# Shaping a minibinder against the endoribonuclease YbeY

The surface this binder covers on YbeY, an endoribonuclease from Alphaproteobacteria, is broad and chemically mixed. It runs from an acidic patch on the β-sheet, past a proline-rich loop and exposed aromatic side chains, to a histidine-rich region. The 63-residue minibinder meets it with two helices, two strands and their adjoining loops.

Target sequence: MADMNVPDVDILVESPLWERVPQARATVLRAVAAVAADRDAGAKLRHGDEMGVTFTDDAAIAALNGRWRGKDGPTNVLSFPAPPPPSSEIPHFLGDIVLAFETLEREANSEGKAVEQHLAHLVVHSFLHLLGHDHEEDEEASRMETLETGILATIGIADPY

Starting binder sequence: MYRYVRVRVRGPLFVSLDRLSKLLSSGAPVSREKRRRYRLLFDYFTRIVASGKYVGLIYVTER

This is the structural model for those sequences.
């Protein structure tokens, strides 16, 4: 993988709940690198790409969910793709991923998964969205799930589907 | 099973602006180069939001 372009991930920790997952930062970085290493998923990545990840909680993500989607309550992750920069002087920023601890933990527990495994899955999925992958059609959704499963396998995470 | 929802909204870059602002004001040391990149992005996204013309996407994972 000598020629892959791994984005610079800027992490903001907003909730102390994430202290319960001491490997959370490392897990995010492994997940992002795994996507970048995939020939199909990482094909659009360029040198100097940046992205943001925020570790937050149900209360904060519910406020975002209400503000931007008009929905009550929390969710596990929100992904915010960014527009391409107008010139090379502006860093190429892919977007932001926002993760809520309690919802993520609850889902992991209900599925019998380690929290880190669920986190990696959500990060791979969300990063694919920042890269423009979509699932509006059944064929697109199936292709995206296949891509996700293959990427997660490279870092030892069982098929989430 | 996950259900994934794509939502078109105005001004989703406020999330990015908030994160950049918090990173710049946190007191944690960042390199001069990182601070410069944060400021460039902050200024750029501020202009986009102020224009009122950007309609962005939000992806949500639901069960």
């Amino acid at each position: 993988m000598a020629d892959m372009n791994v984005p610079d991930v800027d992490i903001l920790v907003e909730s102390p709940l994430w202290e319960r997952v001491p490997q959370a930062r490392a897990t995010v970085l492994r997940a992002v690198a795994a996507v970048a290493a995939d020939r199909d998923a990482g094909a659009k990545l360029r040198h100097g790409d940046e992205m943001g990840v925020t570790f937050t909680d149900d209360a904060a993500i519910a406020a975002l969910n209400g503000r931007w989607r008009g929905k009550d309550g929390p969710t596990n992750v929100l992904s915010f793709p960014a527009p391409p920069p107008p010139s090379s002087e502006i860093p190429h920023f892919l977007g932001d991923i926002v993760l809520a601890f309690e919802t993520l933990e609850r889902e992991a527990n209900s599925e019998g998964k380690a929290v880190e495994q669920h986190l990696a899955h959500l990060v791979v999925h969300s990063f694919l969205h920042l890269l423009g992958h979509d699932h509006e059609e059944d064929e697109e959704a199936s292709r995206m799930e296949t891509l996700e499963t293959g990427i997660l396998a490279t870092i030892g995470i069982a098929d989430p589907y | 099973m996950y259900r994934y929802v794509r939502v078109r909204v105005r001004g989703p870059l406020f999330v990015s602006l908030d994160r950049l602002s918090k990173l710049l004001s946190s007191g944690a040391p960042v390199s001069r180069e990182k601070r410069r990149r944060y400021r460039l992005l902050f200024d750029y996204f501020t202009r986009i939001v102020a224009s009122g013309k950007y309609v962005g996407l939000i992806y949500v994972t639901e069960r």

All structures and outcomes here are computed predictions rather than measurements, so real binding may differ. Each trial mutates the best design so far, called the template, and is compared with it. Mutations are always in the binder, and their contact partners belong to the target.

## Trial 1: F14L and L57A

Together, F14L in helix 1 and L57A in strand 2 are predicted to be neutral. Leucine at 14 rests against target W68 as phenylalanine does, while alanine at 57 gives up packing against P81 and only grazes S79, F80 and P81. Neither larger side chain seems essential, and the starting design remains the template.

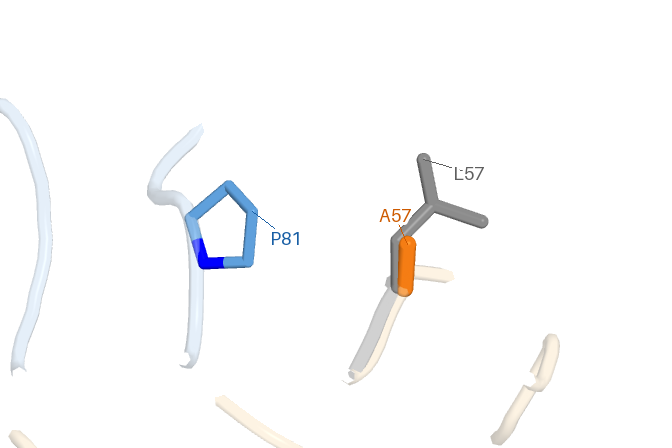
Binder mutation L57A beside target P81, with the old side chain in gray, the new one in orange and the target in blue. In every panel, a dashed line is a polar contact in that particular model; a bond that most other predictions lack is treated as absent in the text.

## Trial 2: Y38W and V60I

With Y38W in helix 2 and V60I in strand 2, predicted binding is much stronger. Tryptophan keeps tyrosine's hydrogen bond and packing with target D10, and isoleucine sits against R69, T75 and L78 as valine does. The larger side chains may fill the same sites more snugly, though their contributions cannot be separated. Elsewhere, binder R10 gains a backbone hydrogen bond to target W68, and binder K34 a salt bridge to E50. Both mutations enter the template.

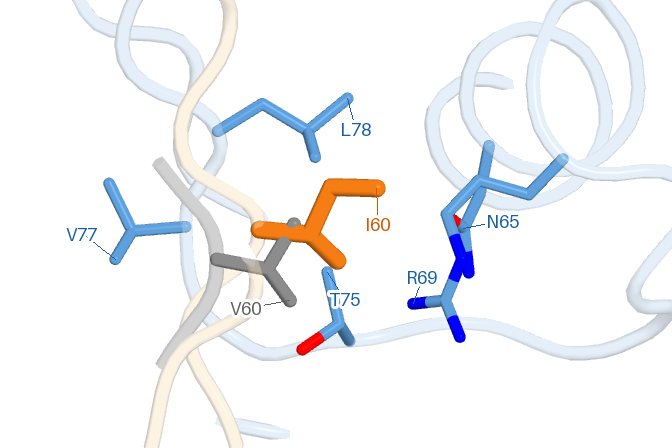
V60I among target N65, R69, T75, V77 and L78.

## Trial 3: K34N and L41H

The helix 2 pair K34N and L41H ranks far worse and is dropped. In the template, K34 forms salt bridges with target D8, D10 and E50, and L41 lies against P91 and F93. The mutant cannot be placed reliably on the target, so its contacts are unknown. Removing a positive charge from an acidic patch and putting a polar ring on a hydrophobic one could both contribute.

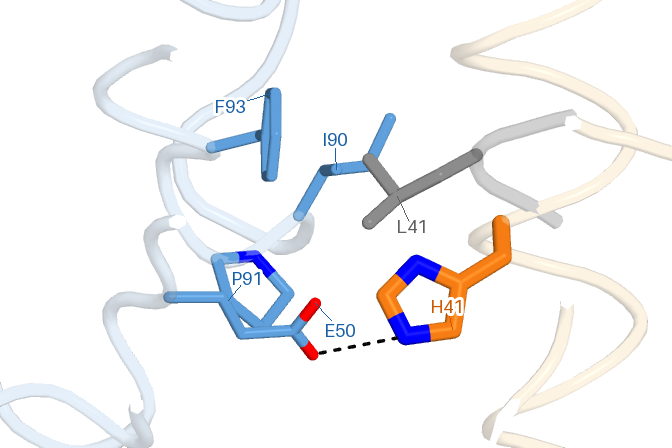
L41H with target E50, I90, P91 and F93.

## Trial 4: Y4K and K22W

Combining Y4K in strand 1 with K22W in helix 1 makes predicted affinity fall sharply. Y4 lies against target H129 and H135 and hydrogen bonds to D134 and the H135 backbone, whereas lysine keeps only the H135 packing. Tryptophan at 22 still touches target L12 but cannot replace lysine's salt bridge to E14. Each site loses polar interactions, a plausible cause of the drop, and the template stands.

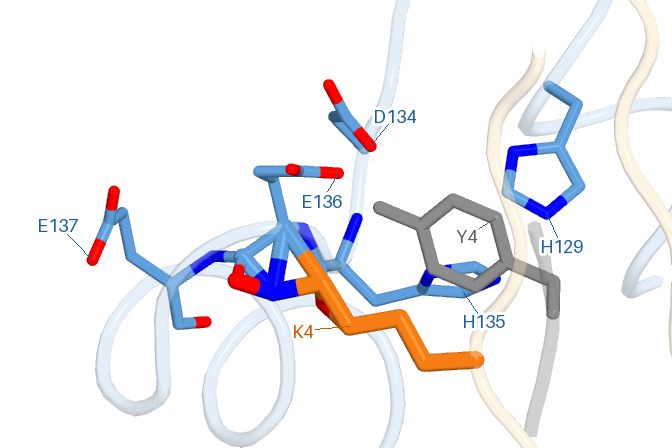
Y4K near target H129, D134, H135 and E136.

## Trial 5: S16H

S16H, in helix 1, gives a poorer predicted binder. Serine touches target F93 and hydrogen bonds to D96. Histidine does the same, adds packing against F80, G95 and D96, and bonds to the F80 backbone. These extra contacts do not explain the loss, although the ring may crowd a site better suited to a small residue. Serine stays.

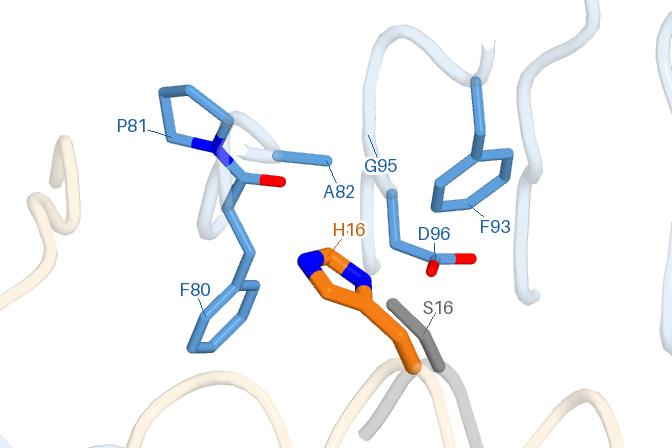
S16H surrounded by target F80, F93, G95 and D96.

## Trial 6: Y44L and I58R

Y44L in helix 2 with I58R in strand 2 is predicted to be strongly deleterious. Y44 normally leans on target P86 and I90, and I58 on W68 and F80. Neither replacement holds a steady contact, and the binder shifts on the target. Leucine may be too short to reach the loop, and arginine is probably a poor substitute for a compact hydrophobic group between aromatics. Neither is kept.

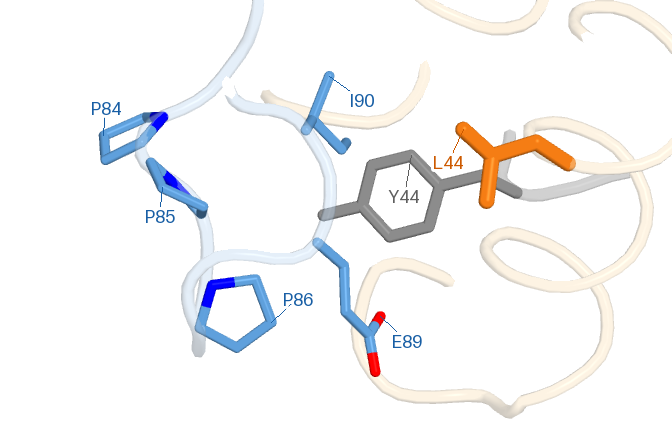
Y44L by target loop residues P84, P85, P86, E89 and I90.

## Trial 7: Y2F and L13P

Predicted binding is weaker with Y2F near the N-terminus and L13P in helix 1. Phenylalanine preserves packing against target H118, H121 and L122 but lacks the hydroxyl for the hydrogen bond to H118. Proline loses leucine's contact with P83 and may also distort the nearby backbone, since binder R10 no longer bonds to W68. Either mutation could be responsible, and the template is unchanged.

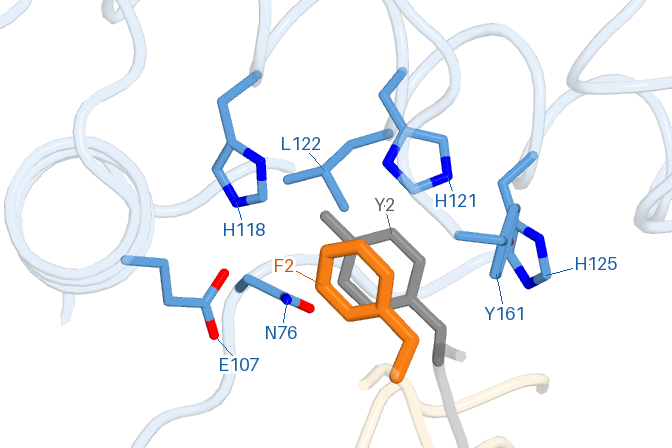
Y2F with target H118, H121, L122 and H125.

## Trial 8: L57D

L57D, in strand 2, is predicted to be beneficial and joins the template. Leucine here only brushes target S79, F80 and P81, and aspartate is similarly peripheral to F80 and P81. No new interaction appears, so the contacts leave this gain unexplained.

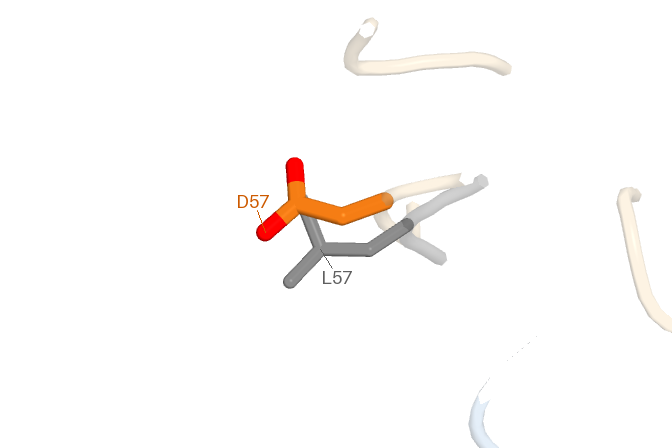
L57D, with no target residue close enough to be drawn.

## Trial 9: Y44M and R63K

The variant carrying Y44M in helix 2 and R63K at the C-terminus ranks worse and is set aside. Methionine reaches target P86 but loses tyrosine's contact with I90. Position 63 is marginal either way, with arginine skimming E107 and lysine E107 and S110. Losing a flat ring against the proline-rich loop looks the likelier cause, though it is not tested alone.

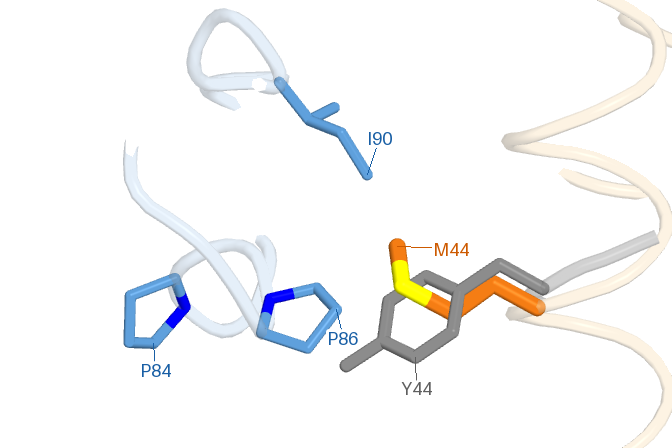
Y44M next to target P84, P86 and I90.

## Trial 10: Y59R and R63M

Y59R in strand 2 and R63M at the C-terminus make a much poorer predicted binder. Y59 pairs its backbone with that of target S79 and lies against S79, P81 and H129. In the mutant the binder is repositioned, with R59 forming salt bridges to D134 and E136, and M63 touching H121, L122 and H125. These new contacts apparently cannot make up for the original strand pairing and packing, so the template stays.

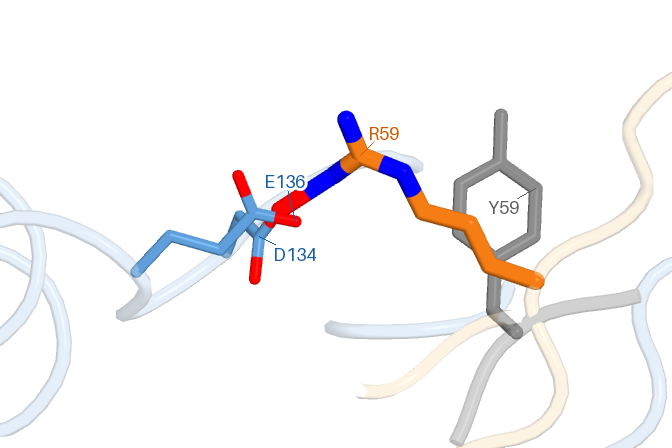
Y59R with target D134 and E136, the old binder superimposed on the new pose.

## Trial 11: V9L and K34R

When V9L in strand 1 is paired with K34R in helix 2, predicted affinity falls steeply. Leucine still contacts target W68, but neighboring binder R10 loses its backbone hydrogen bond to that residue. Arginine at 34 keeps the D10 salt bridge, touches D8 and bonds to the backbone of target V9, yet gives up the bridges to D8 and E50. Both swaps look conservative, which suggests that exact shape matters at one site or both. Neither is carried forward.

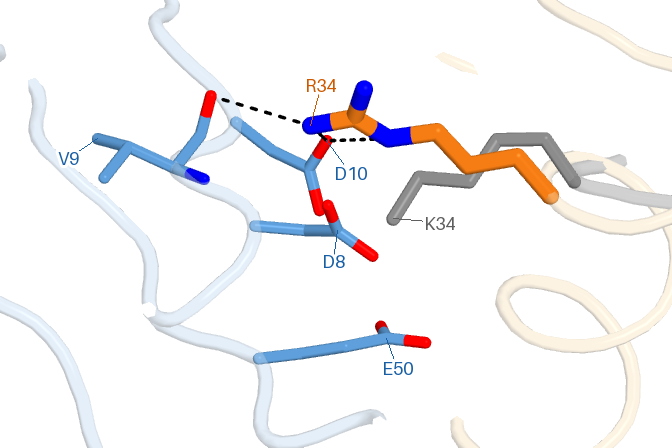
K34R facing target D8, V9, D10 and E50.

## Trial 12: W38K

On its own, W38K in helix 2 weakens predicted binding. Tryptophan packs against and hydrogen bonds to target D10, while lysine forms salt bridges with D8, D10 and E50. Meanwhile, binder K34 loses its own bridges to D10 and E50. The new lysine seems to compete for partners that are already engaged, so the template keeps tryptophan.

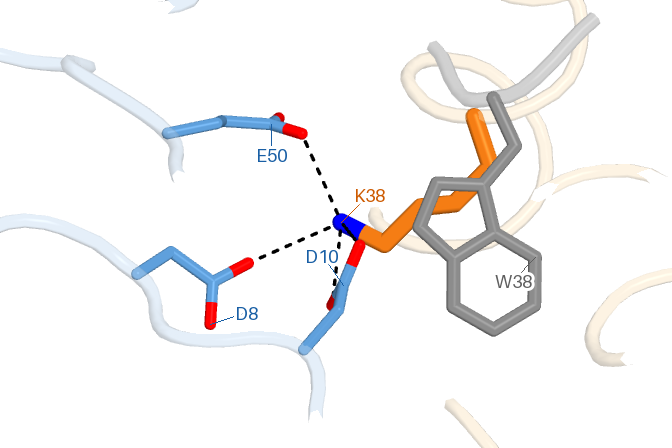
W38K beside target D8, D10 and E50.

## Trial 13: D57F

D57F, in strand 2, leaves predicted affinity about the same, and aspartate is retained. Like aspartate, phenylalanine makes only glancing contact around target F80 and P81. Since such different side chains rank alike, the earlier gain from L57D is unlikely to reflect a need for negative charge.

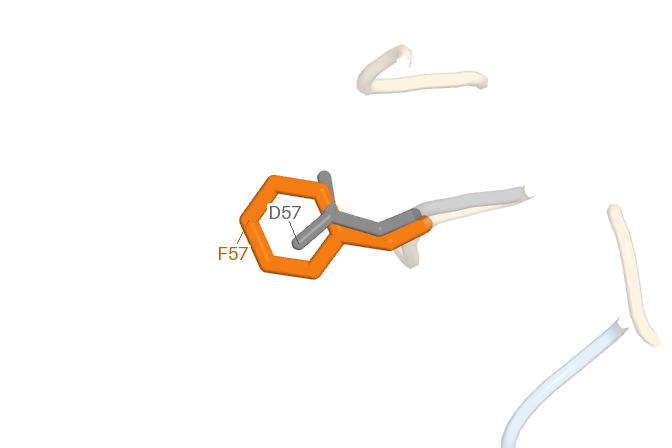
D57F, with no target residue near enough to show.

## Trial 14: P12L and Y54W

Predicted binding is far weaker with P12L in helix 1 and Y54W in the loop before strand 2. Proline hardly reaches target W68 and F80, whereas leucine presses against both, and tryptophan adds A82 to tyrosine's contact with P83. However, W68 loses its hydrogen bond with the binder's R10 backbone and its packing with binder V15. Added bulk or the loss of proline's rigidity may disturb the local fit. Both mutations are discarded.

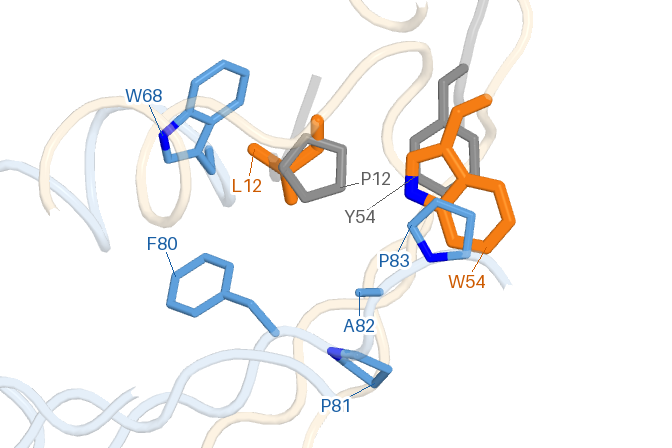
P12L and Y54W with target W68, F80, P81, A82 and P83.

## Trial 15: Y2F and V7L

With Y2F near the N-terminus and V7L in strand 1, predicted affinity rises. Phenylalanine again forfeits the hydrogen bond to target H118, but extends the template's packing on H118 and H121 to L122 and H125. Leucine settles against R69, which valine scarcely reaches. Nearby, binder Y4 trades contact with H125 for H129 and gains hydrogen bonds to D134 and the H135 backbone.

Both mutations enter the template. The result hints that L13P is the liability in trial 7, but the templates differ and Y2F is never tested alone.

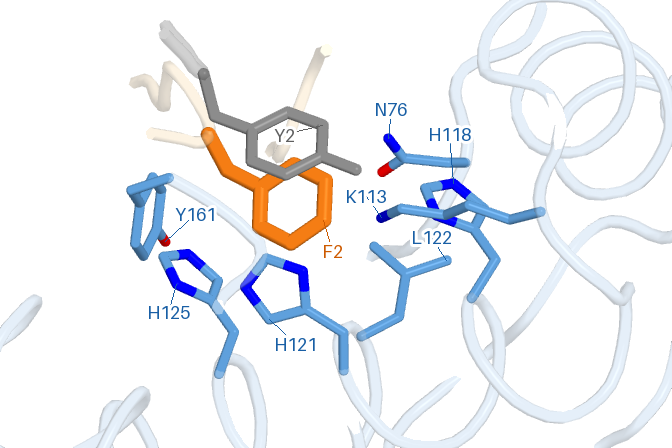
Y2F among target H118, H121, L122, H125 and Y161.

## Trial 16: V15I and R37T

V15I in helix 1 plus R37T in helix 2 is predicted to be deleterious. Isoleucine broadens valine's contact with target F80 to include L64, W68 and D96. Threonine touches E50 and P91 but loses arginine's salt bridge to E50 and hydrogen bond to the G48 backbone. The lost polar interactions may outweigh the extra packing, or isoleucine may itself crowd the site. The template is unchanged.

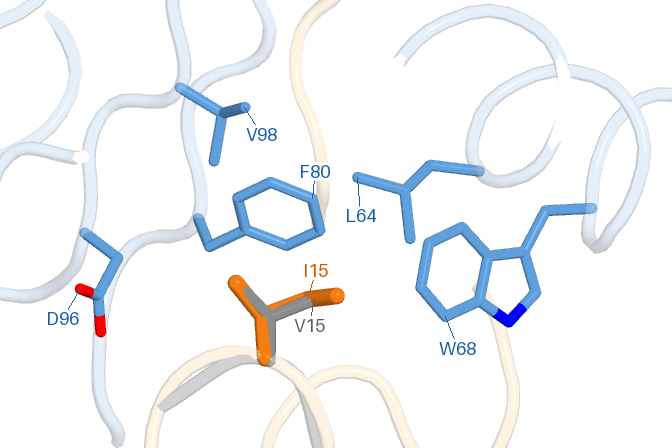
V15I with target L64, W68, F80, D96 and V98.

## The best design and what YbeY asks of a binder

The best design is the template from trial 15, carrying Y2F, V7L, Y38W, L57D and V60I. It ranks far better than the start, and its interface is predicted with confidence.

Final binder sequence: MFRYVRLRVRGPLFVSLDRLSKLLSSGAPVSREKRRRWRLLFDYFTRIVASGKYVGDIYITER

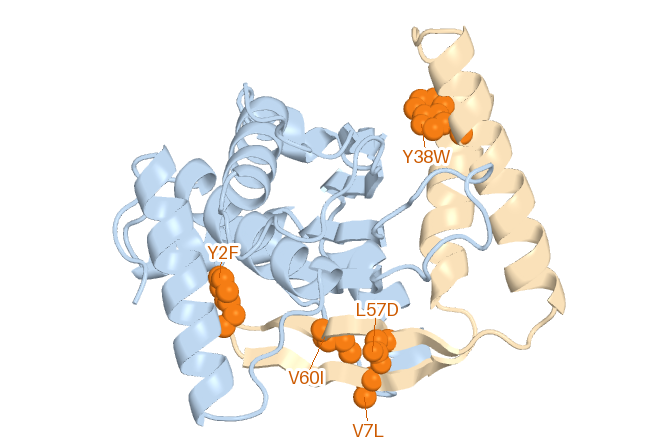
The final complex, with the target in pale blue, the binder in pale orange and side chains that differ from the start as orange spheres.

The predictions favor a hydrophobic center, with binder V9, V15 and I58 on the patch formed by target W68 and F80, and binder L41 and F45 on F93. Along the proline-rich loop they favor leucine at 13 and tyrosine at 44. Strand 2 appears to set the pose, with Y59 and T61 pairing with the backbone of target S79 and V77, and a branched hydrophobic residue at 60. In the histidine-rich region, the best-ranked design has aromatic rings at 2 and 4, beside a leucine at 7 that reaches target R69.

The acidic surface is best matched in the models by K34 facing target D8, D10 and E50, R37 facing E50, R19 facing D96 and K22 facing E14, with tryptophan rather than another lysine at 38. Position 16 favors a small polar serine over histidine, while 57 accepts very different side chains.

Many of these preferences rest on paired mutations and remain inferences. Overall, the predictions argue against putting polar or charged groups on the hydrophobic patches, removing or duplicating established salt bridges, and adding bulk merely to gain contacts. They also favor preserving the backbone hydrogen bond from binder R10 to target W68, whose loss accompanies several poorer variants.